Reading mutations in a minibinder against ZapA

A phenylalanine on a helix of ZapA, with alanine, valine and threonine side chains nearby, marks a largely nonpolar patch next to an exposed strand edge. This site, on the cell division protein ZapA from an Oscillospiraceae bacterium, is the target of a 63-residue minibinder. All structures and binding outcomes described here are computed predictions, with no measurement behind them.

Target sequence: MEKNKVKVLINGAEYTLVSAEPAEYVQRVAIRVDRKLSEIKSENPQLTNVMAAMLTAINFSDEYIKLEDSSNNLRKQVAAYAKNESKLSAALDERTLRVKELESQVQELKIELARISGKNTGTGYRK

Starting binder: QFEFDFEIYRDSPDPDDDDGSPEDDAFFAQALYLAFAFARADGANLEAILEALRRLVDAFLSR

Computed backbone of the complex, before any changes:
């Protein structure tokens, strides 16, 4: 698989990122990392560069863990809704079939009643 | 897996003698790599990335 080489600027130094991802995506990630690092350094000017970088990674890990938990909760909700929809669809089909069965029984009874009524009428009418 | 499809290299010949120690440069590069891994929001390999971060922090605090 071909890999792209993308030059980025992080903390004032140039780095080359080697990745199979598109260069535009890699630049976007690099900008996000550099921005977070700059924010942490601005808020905590006493930190060394190493400590700021470690806090940057920790902050992204926290955001990621929270996002993954939310995504897992959504996945569980979607699965539950799909299961409930399947159950409701099956119940609707069953009741629809039962209605058709009952309608058929009513129709058979109507025909039988008409046959009995016509039989009595025809039997009584001779000419 | 731990392989995130990213390799990162510092292109600047080092700093104009800004006194960064090689150990500190290595820790910085590793922390930066992990920050990229998390910032991708990829979803894959979370456990491996978290383990790598834990090992890096432990190593830094132990020196």
């Amino acid at each position: 698989m071909e890999k792209n080489k993308v030059k980025v600027l992080i903390n004032g130094a140039e780095y080359t990122l080697v990745s199979a991802e598109p260069a535009e995506y890699v630049q976007r990630v690099a900008i996000r990392v550099d921005r977070k690092l700059s924010e942490i350094k601005s808020e905590n000017p006493q930190l060394t560069n190493v400590m700021a970088a470690m806090l940057t990674a920790i902050n992204f890990s926290d955001e990621y863990i929270k996002l993954e938990d939310s995504s897992n909760n959504l996945r569980k909700q979607v699965a539950a809704y799909a299961k409930n929809e399947s159950k409701l669809s099956a119940a609707l089909d069953e009741r629809t079939l039962r209605v058709k069965e009952l309608e058929s029984q009513v129709q058979e009874l109507k025909i039988e009643l008409a046959r009995i009524s016509g039989k009595n009428t025809g039997t009584g009418y001779r000419k | 897996q731990f392989e995130f499809d990213f390799e990162i290299y510092r292109d600047s010949p080092d700093p104009d003698d800004d006194d960064g120690s090689p150990e500190d440069d290595a820790f910085f590069a590793q922390a930066l790599y992990l920050a990229f891994a998390f910032a991708r929001a990829d979803g894959a390999n979370l456990e491996a990335i978290l383990e790598a971060l834990r090992r890096l922090v432990d190593a830094f605090l132990s020196r």

The binder pairs a short strand with the target's strand from Glu14 to Val18, and lays two helices against the target's helices. Mutations always refer to the binder. Each mutant is compared with the reference, the best design up to that point, beginning with the starting binder.

The first mutant combines D5G, F36Y and A39I, and is predicted to bind far worse. No reliable pose emerges, so only the old contacts can guide us. Binder Phe36, in the first helix, sits among target Ile10, Leu17, Val29, Ala30 and Val33, where a tyrosine hydroxyl would probably lack a partner. Binder Ala39 touches target Phe60, while the loop residue Asp5 only grazes the target. The three effects cannot be separated.

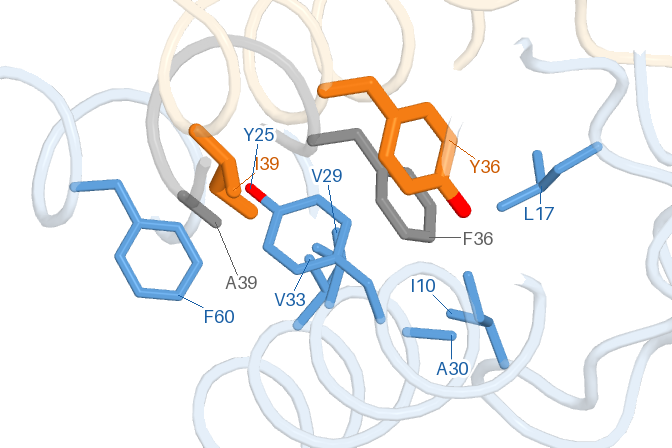
F36Y and A39I near target Ile10, Leu17, Val29, Val33 and Phe60, with old side chains in gray, new ones in orange and target residues in blue. In every panel, a dashed line is a polar contact in that particular model; some don't hold up in repeat predictions, and the text doesn't count them.

Pairing F36Y with F38Y brings a large predicted loss, again without a dependable pose. Binder Phe38, also in the first helix, rests on target Phe60 and Ser61. Each mutation adds a hydroxyl to a packed ring. The recurrence of F36Y makes it a suspect, although it is never tested alone.

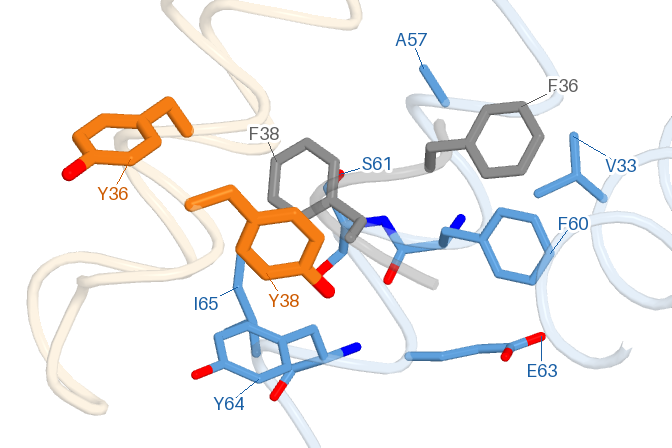
F38Y and F36Y overlaid on the reference pose, near target Val33, Ala57, Phe60 and Ser61.

A35T with D42M is predicted to be severely damaging, and the binder cannot be placed with confidence. Binder Ala35 faces target Thr56 and Ala57 from the first helix, whereas the loop residue Asp42 only brushes target Tyr64. Threonine may bring unwelcome polarity to a mostly nonpolar spot, but the methionine could also contribute.

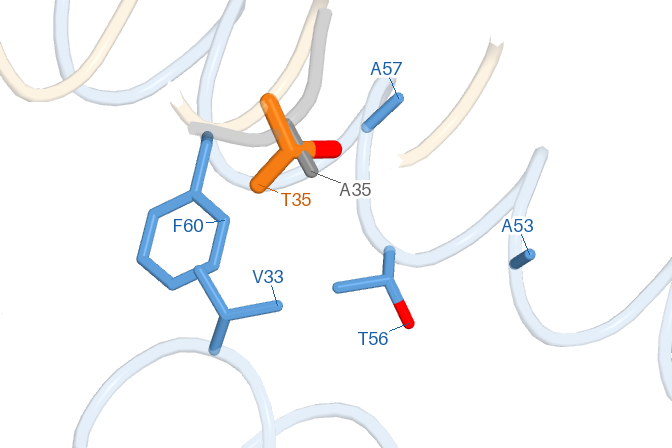
A35T near target Val33, Ala53, Thr56, Ala57 and Phe60.

The mutant carrying F36L, F38Y and L46W comes out behind in the prediction, though by less than the earlier ones. Its pose is also uncertain. Leucine keeps binder position 36 nonpolar but may fill the pocket less completely. Tryptophan adds bulk where binder Leu46, in the second helix, meets target Tyr64.

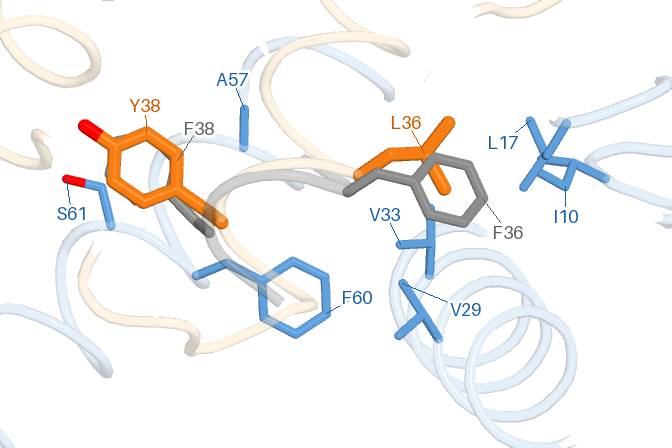
F36L and F38Y near target Ile10, Leu17, Val33, Ala57 and Phe60.

Together, L53I, L56G and F60L are predicted to be very harmful, leaving no trustworthy pose. All lie in the binder's second helix. Leu53 covers target Ala57 and Ile58, Leu56 touches target Met54, and the binder's own Phe60 spans target Val50, Met51 and Met54. The mutations plausibly strip nonpolar surface from this face, and glycine also tends to destabilize helices.

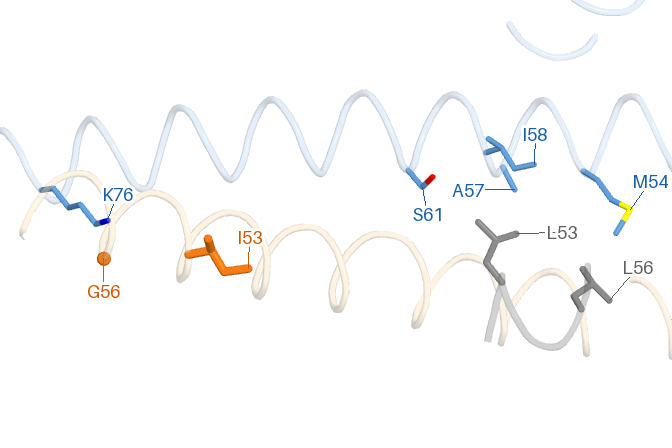
L53I and L56G overlaid on the reference pose, near target Met54, Ala57 and Ile58.

F38L with A39I is predicted to be advantageous. Binder Leu38 keeps the contact with target Ser61 and trades target Phe60 for Ala57. Binder Ile39 packs against target Val29, Arg32 and Phe60, suggesting that alanine left room to fill. Nearby, binder Ala35 reaches target Phe60, and binder Arg40 leaves target Val29 and hydrogen-bonds to Tyr25. Both mutations enter the new reference. A39I was also in the first mutant, a reminder that a poor combination can contain a usable mutation.

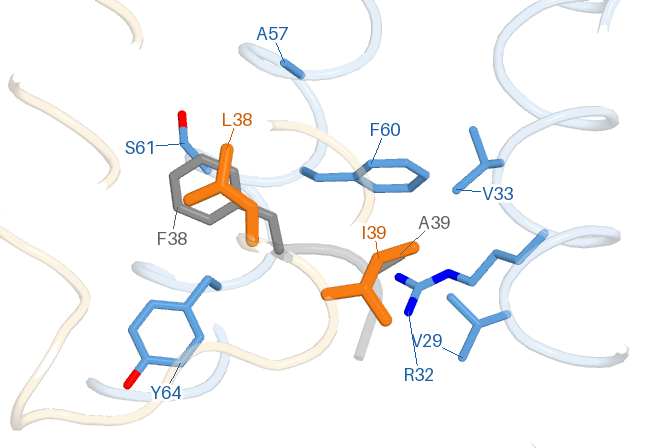
F38L and A39I near target Val29, Arg32, Ala57, Phe60 and Ser61.

D11V with A41I gives a large predicted loss and no credible pose. Binder Asp11, on the strand, forms a salt bridge with target Lys7 and hydrogen-bonds to both the side chain and backbone of target Thr16. A valine side chain can do none of this, which may explain the loss. Isoleucine meanwhile enlarges binder Ala41, a loop residue against target Tyr64.

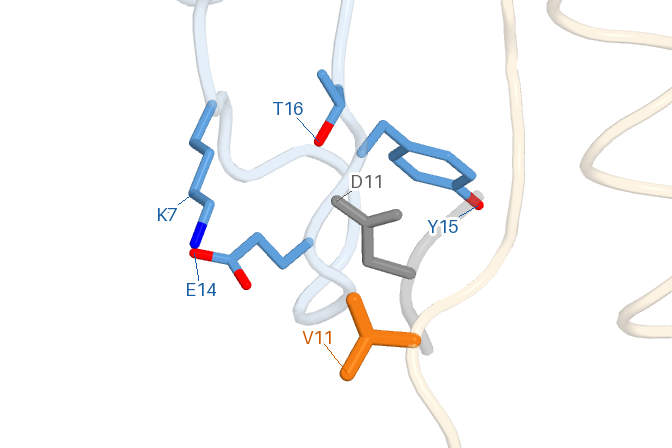
D11V near target Lys7, Glu14, Tyr15 and Thr16.

With D19E and F60L, the binder is predicted to bind much worse. Its loop position 19 makes no stable target contact before or after. Binder Leu60 still touches target Val50 and Met54 but no longer reaches Met51, so the shorter reach is the likelier cause. The contact of binder Ala31 with target Met54 also disappears, as does the hydrogen bond from binder Arg40 to target Tyr25.

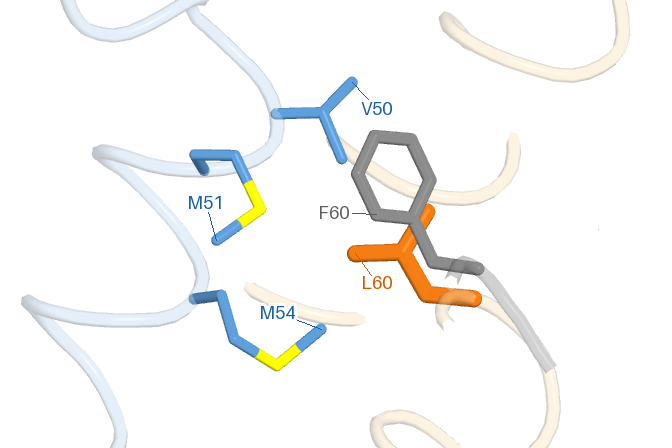
F60L near target Val50, Met51 and Met54.

The combination of I8E, F27G and R40W falls far behind in the prediction, with its placement unresolved. Glutamate puts a charge where the binder's strand residue Ile8 lies on target Tyr15 and Leu17. Glycine removes the ring with which binder Phe27 covers target Val50, and tryptophan cannot keep the salt bridge from binder Arg40 to target Glu21. Any of these could matter.

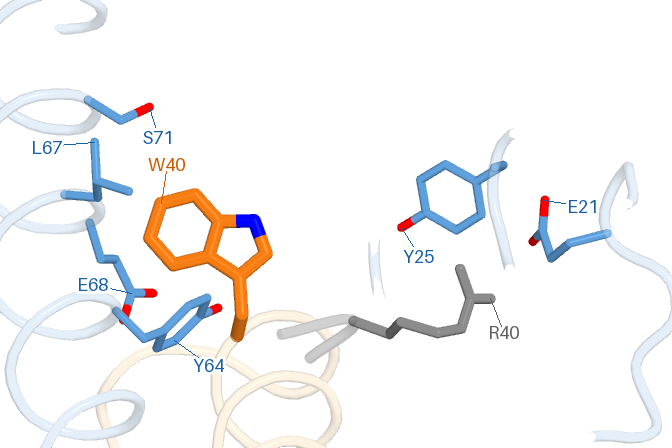
R40W overlaid on the reference pose, near target Glu21 and Tyr25.

A41E with L46K is predicted to be strongly damaging, and no convincing pose remains. Binder Ala41 and Leu46 both lie against target Tyr64. Charged groups are costly to shield from water, so they may be poor replacements beside this ring.

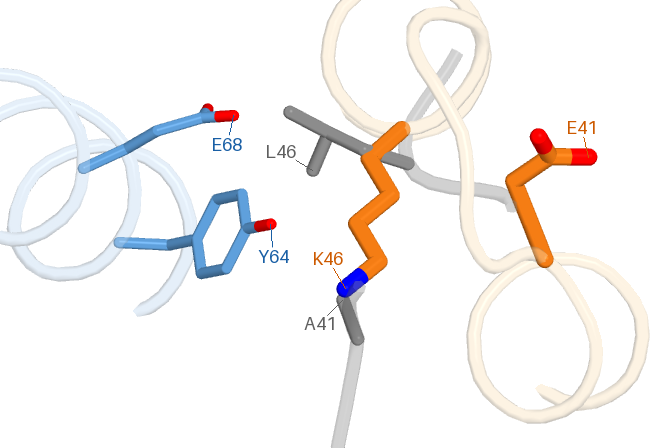
L46K and A41E overlaid on the reference pose, near target Tyr64 and Glu68.

D14G with V57I yields a predicted gain, and both are carried forward. Binder position 14, in a loop, has no lasting target contact in either form. Position 57, in the binder's second helix, touches target Met54 as valine and as isoleucine. A fuller fit or a more flexible loop is conceivable, but the contacts do not explain the gain.

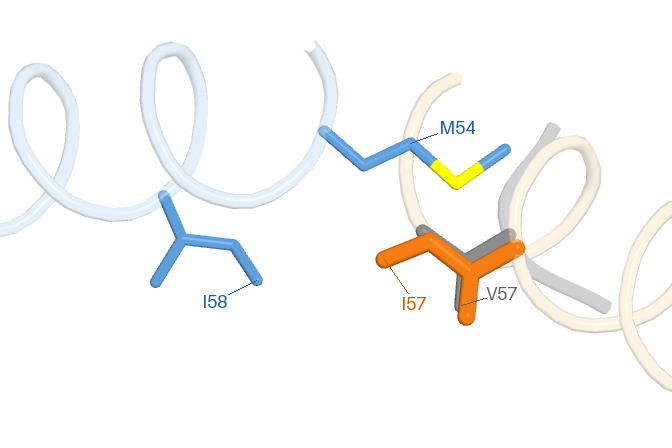
V57I near target Met54 and Ile58.

For F6E with L46E, the predicted loss is large and the pose indeterminate. Binder Phe6, just before the strand, packs on target Ser19 and Val26, and binder Leu46 on target Tyr64. Both mutations exchange nonpolar packing for a carboxylate, which is probably a poor match for these surfaces.

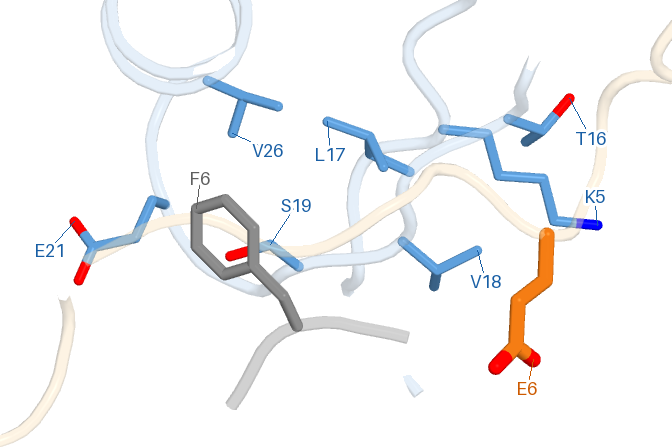
F6E overlaid on the reference pose, near target Ser19, Glu21 and Val26.

The mutant with D11N, L50I and L53I is predicted to bind far worse. Binder Asn11 retains backbone pairing with target Glu14 and hydrogen-bonds to Glu14 and Thr16, but loses the salt bridge to target Lys7 and the bond to the Thr16 backbone. In the second helix, binder Ile50 settles on target Ser61, while Ile53 keeps target Ala57 and loses Ile58. Either the missing charge or the altered helix packing could be responsible.

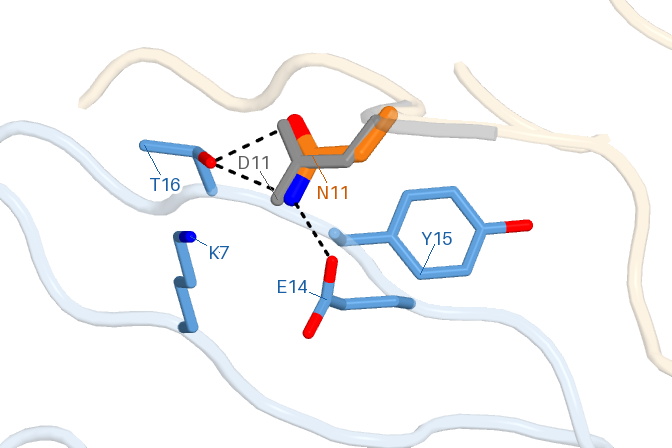
D11N near target Lys7, Glu14, Tyr15 and Thr16.

E7R, L38A and R40V together are predicted to be tolerated, with essentially no change, so the reference stays. Binder Arg7 keeps its backbone pairing with target Val18 but now places a like charge near target Lys3, which forms a salt bridge with binder Asp5 instead. Binder Ala38 touches target Phe60 in place of Ala57 and Ser61. Binder Val40 packs on target Tyr25, giving up the hydrogen bond to it and the salt bridge to Glu21. These peripheral salt bridges appear replaceable.

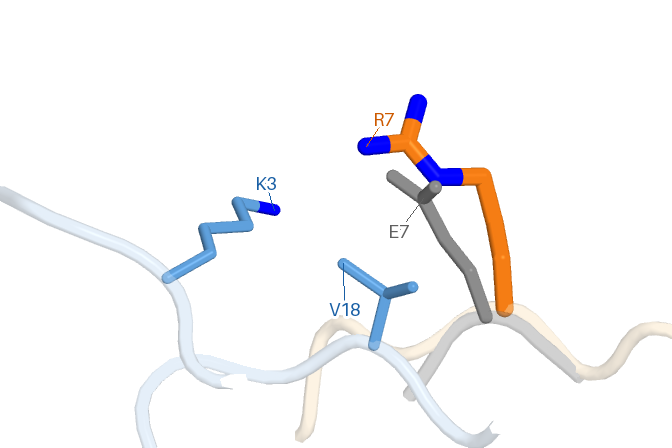
E7R near target Lys3 and Val18.

D16N with A35I comes out ahead in the prediction and becomes the reference. Binder Ile35 keeps target Ala57 and Phe60 and adds Val33, Ala53 and Thr56. There is evidently room here, so the earlier threonine's polarity is a more plausible liability than its size. In the binder's loop, Asn16 hydrogen-bonds to the backbone of target Asn11 and, through its own backbone, to target Asn49, which binder Asp18 now also engages. Both mutations add contacts, and neither can take sole credit.

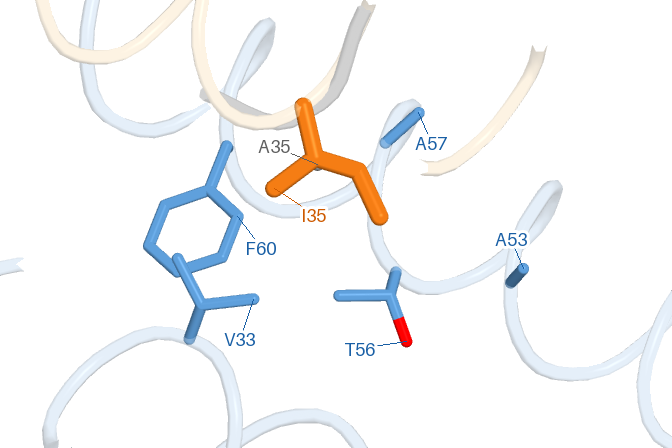
A35I near target Val33, Ala53, Thr56, Ala57 and Phe60.

A31E with F60Q is predicted to be very harmful. Binder Glu31 extends from the first helix past target Ala53 to Val50 and Met54, even hydrogen-bonding to the Met54 backbone, but it brings a charge into a nonpolar patch. Binder Gln60 loses target Met51, as leucine did, and binder Asn16 loses its hold on target Asn11 and Asn49. New contacts need not help when their chemistry is mismatched.

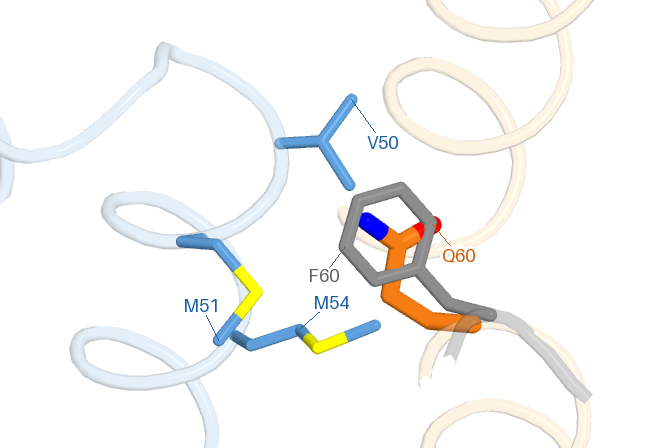
F60Q near target Val50, Met51 and Met54.

Y9W with L53Q produces a predicted loss, of a more moderate size. Binder Trp9 preserves the strand's backbone bond to target Thr16 and packs on Thr16 as well as Val18. Binder Gln53 abandons target Ala57 and Ile58 for a hydrogen bond to Ser61. Since the strand pairing survives, the lost nonpolar packing is the likelier explanation, although binder Glu7 also loses its salt bridge to target Lys3.

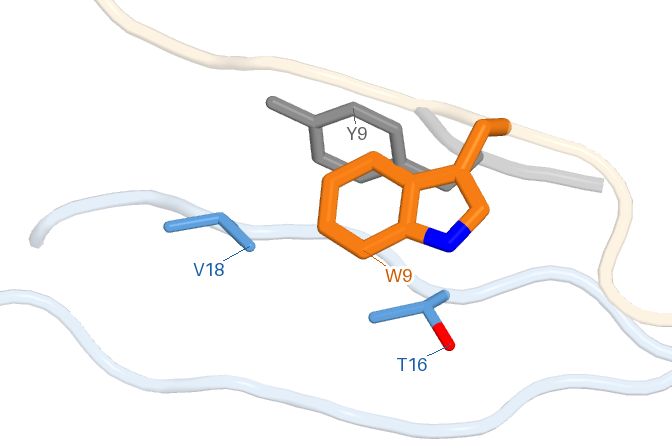
Y9W near target Thr16 and Val18.

F2P, F4T and R10K are jointly predicted to be helpful, and all are kept. Binder positions 2 and 4 make no persistent target contact, and Lys10 lies on target Tyr15 just as arginine did. Elsewhere, binder Phe6 gains target Val29 and binder Ser12 pairs its backbone with target Glu14, while binder Asp18 loses its bond to the backbone of target Asn49. The mutated residues' own contacts do not account for the improvement.

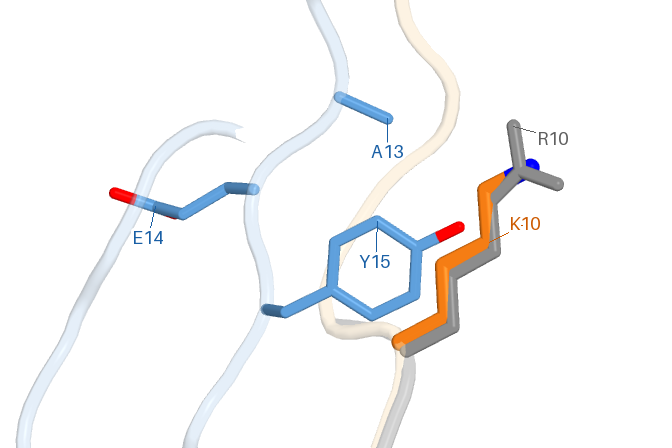
R10K near target Ala13, Glu14 and Tyr15.

This mutant is the best design overall. It carries F2P, F4T, R10K, D14G, D16N, A35I, F38L, A39I and V57I, has a confidently modelled interface, and is predicted to bind far better than the starting binder.

Final binder: QPETDFEIYKDSPGPNDDDGSPEDDAFFAQALYLIFALIRADGANLEAILEALRRLIDAFLSR

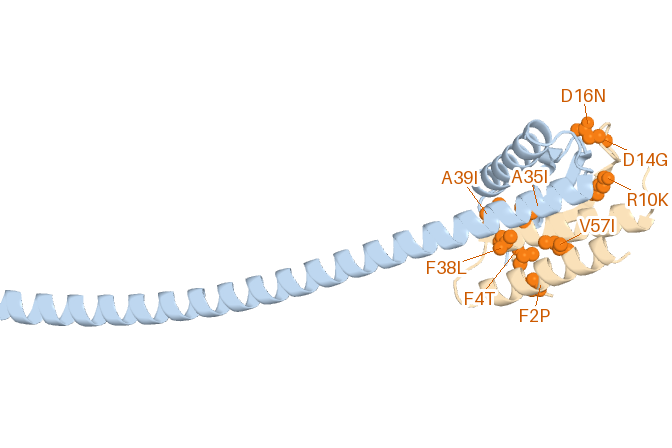
The whole final complex, with the target in pale blue, the binder in pale orange and side chains that differ from the start as orange spheres.

For this target, the predictions favor a paired strand beside well-filled nonpolar surfaces, with the caution that every mutation was tested in company. On the binder's first helix, they favor phenylalanine at 36 in the pocket around target Ile10, Leu17 and Val33, and isoleucine at 35 and 39 against target Phe60. On the second, they favor leucine at 46 against target Tyr64, leucine at 53 against target Ala57 and Ile58, and nonpolar side chains at 56, 57 and 60 around target Met54, with phenylalanine at 60 reaching Met51.

Along the strand, the favored design keeps backbone pairing with target Glu14, Thr16 and Val18, nonpolar residues at binder positions 6 and 8, and aspartate at 11 facing target Lys7. Asparagine at binder position 16 suits the polar rim at target Asn11 and Asn49, while binder positions 7, 38 and 40 allow some variation. The predictions argue against putting charges or hydroxyls into the nonpolar contacts, shrinking the side chains that cover target Val50 and Met54, and trading close nonpolar packing for an isolated hydrogen bond.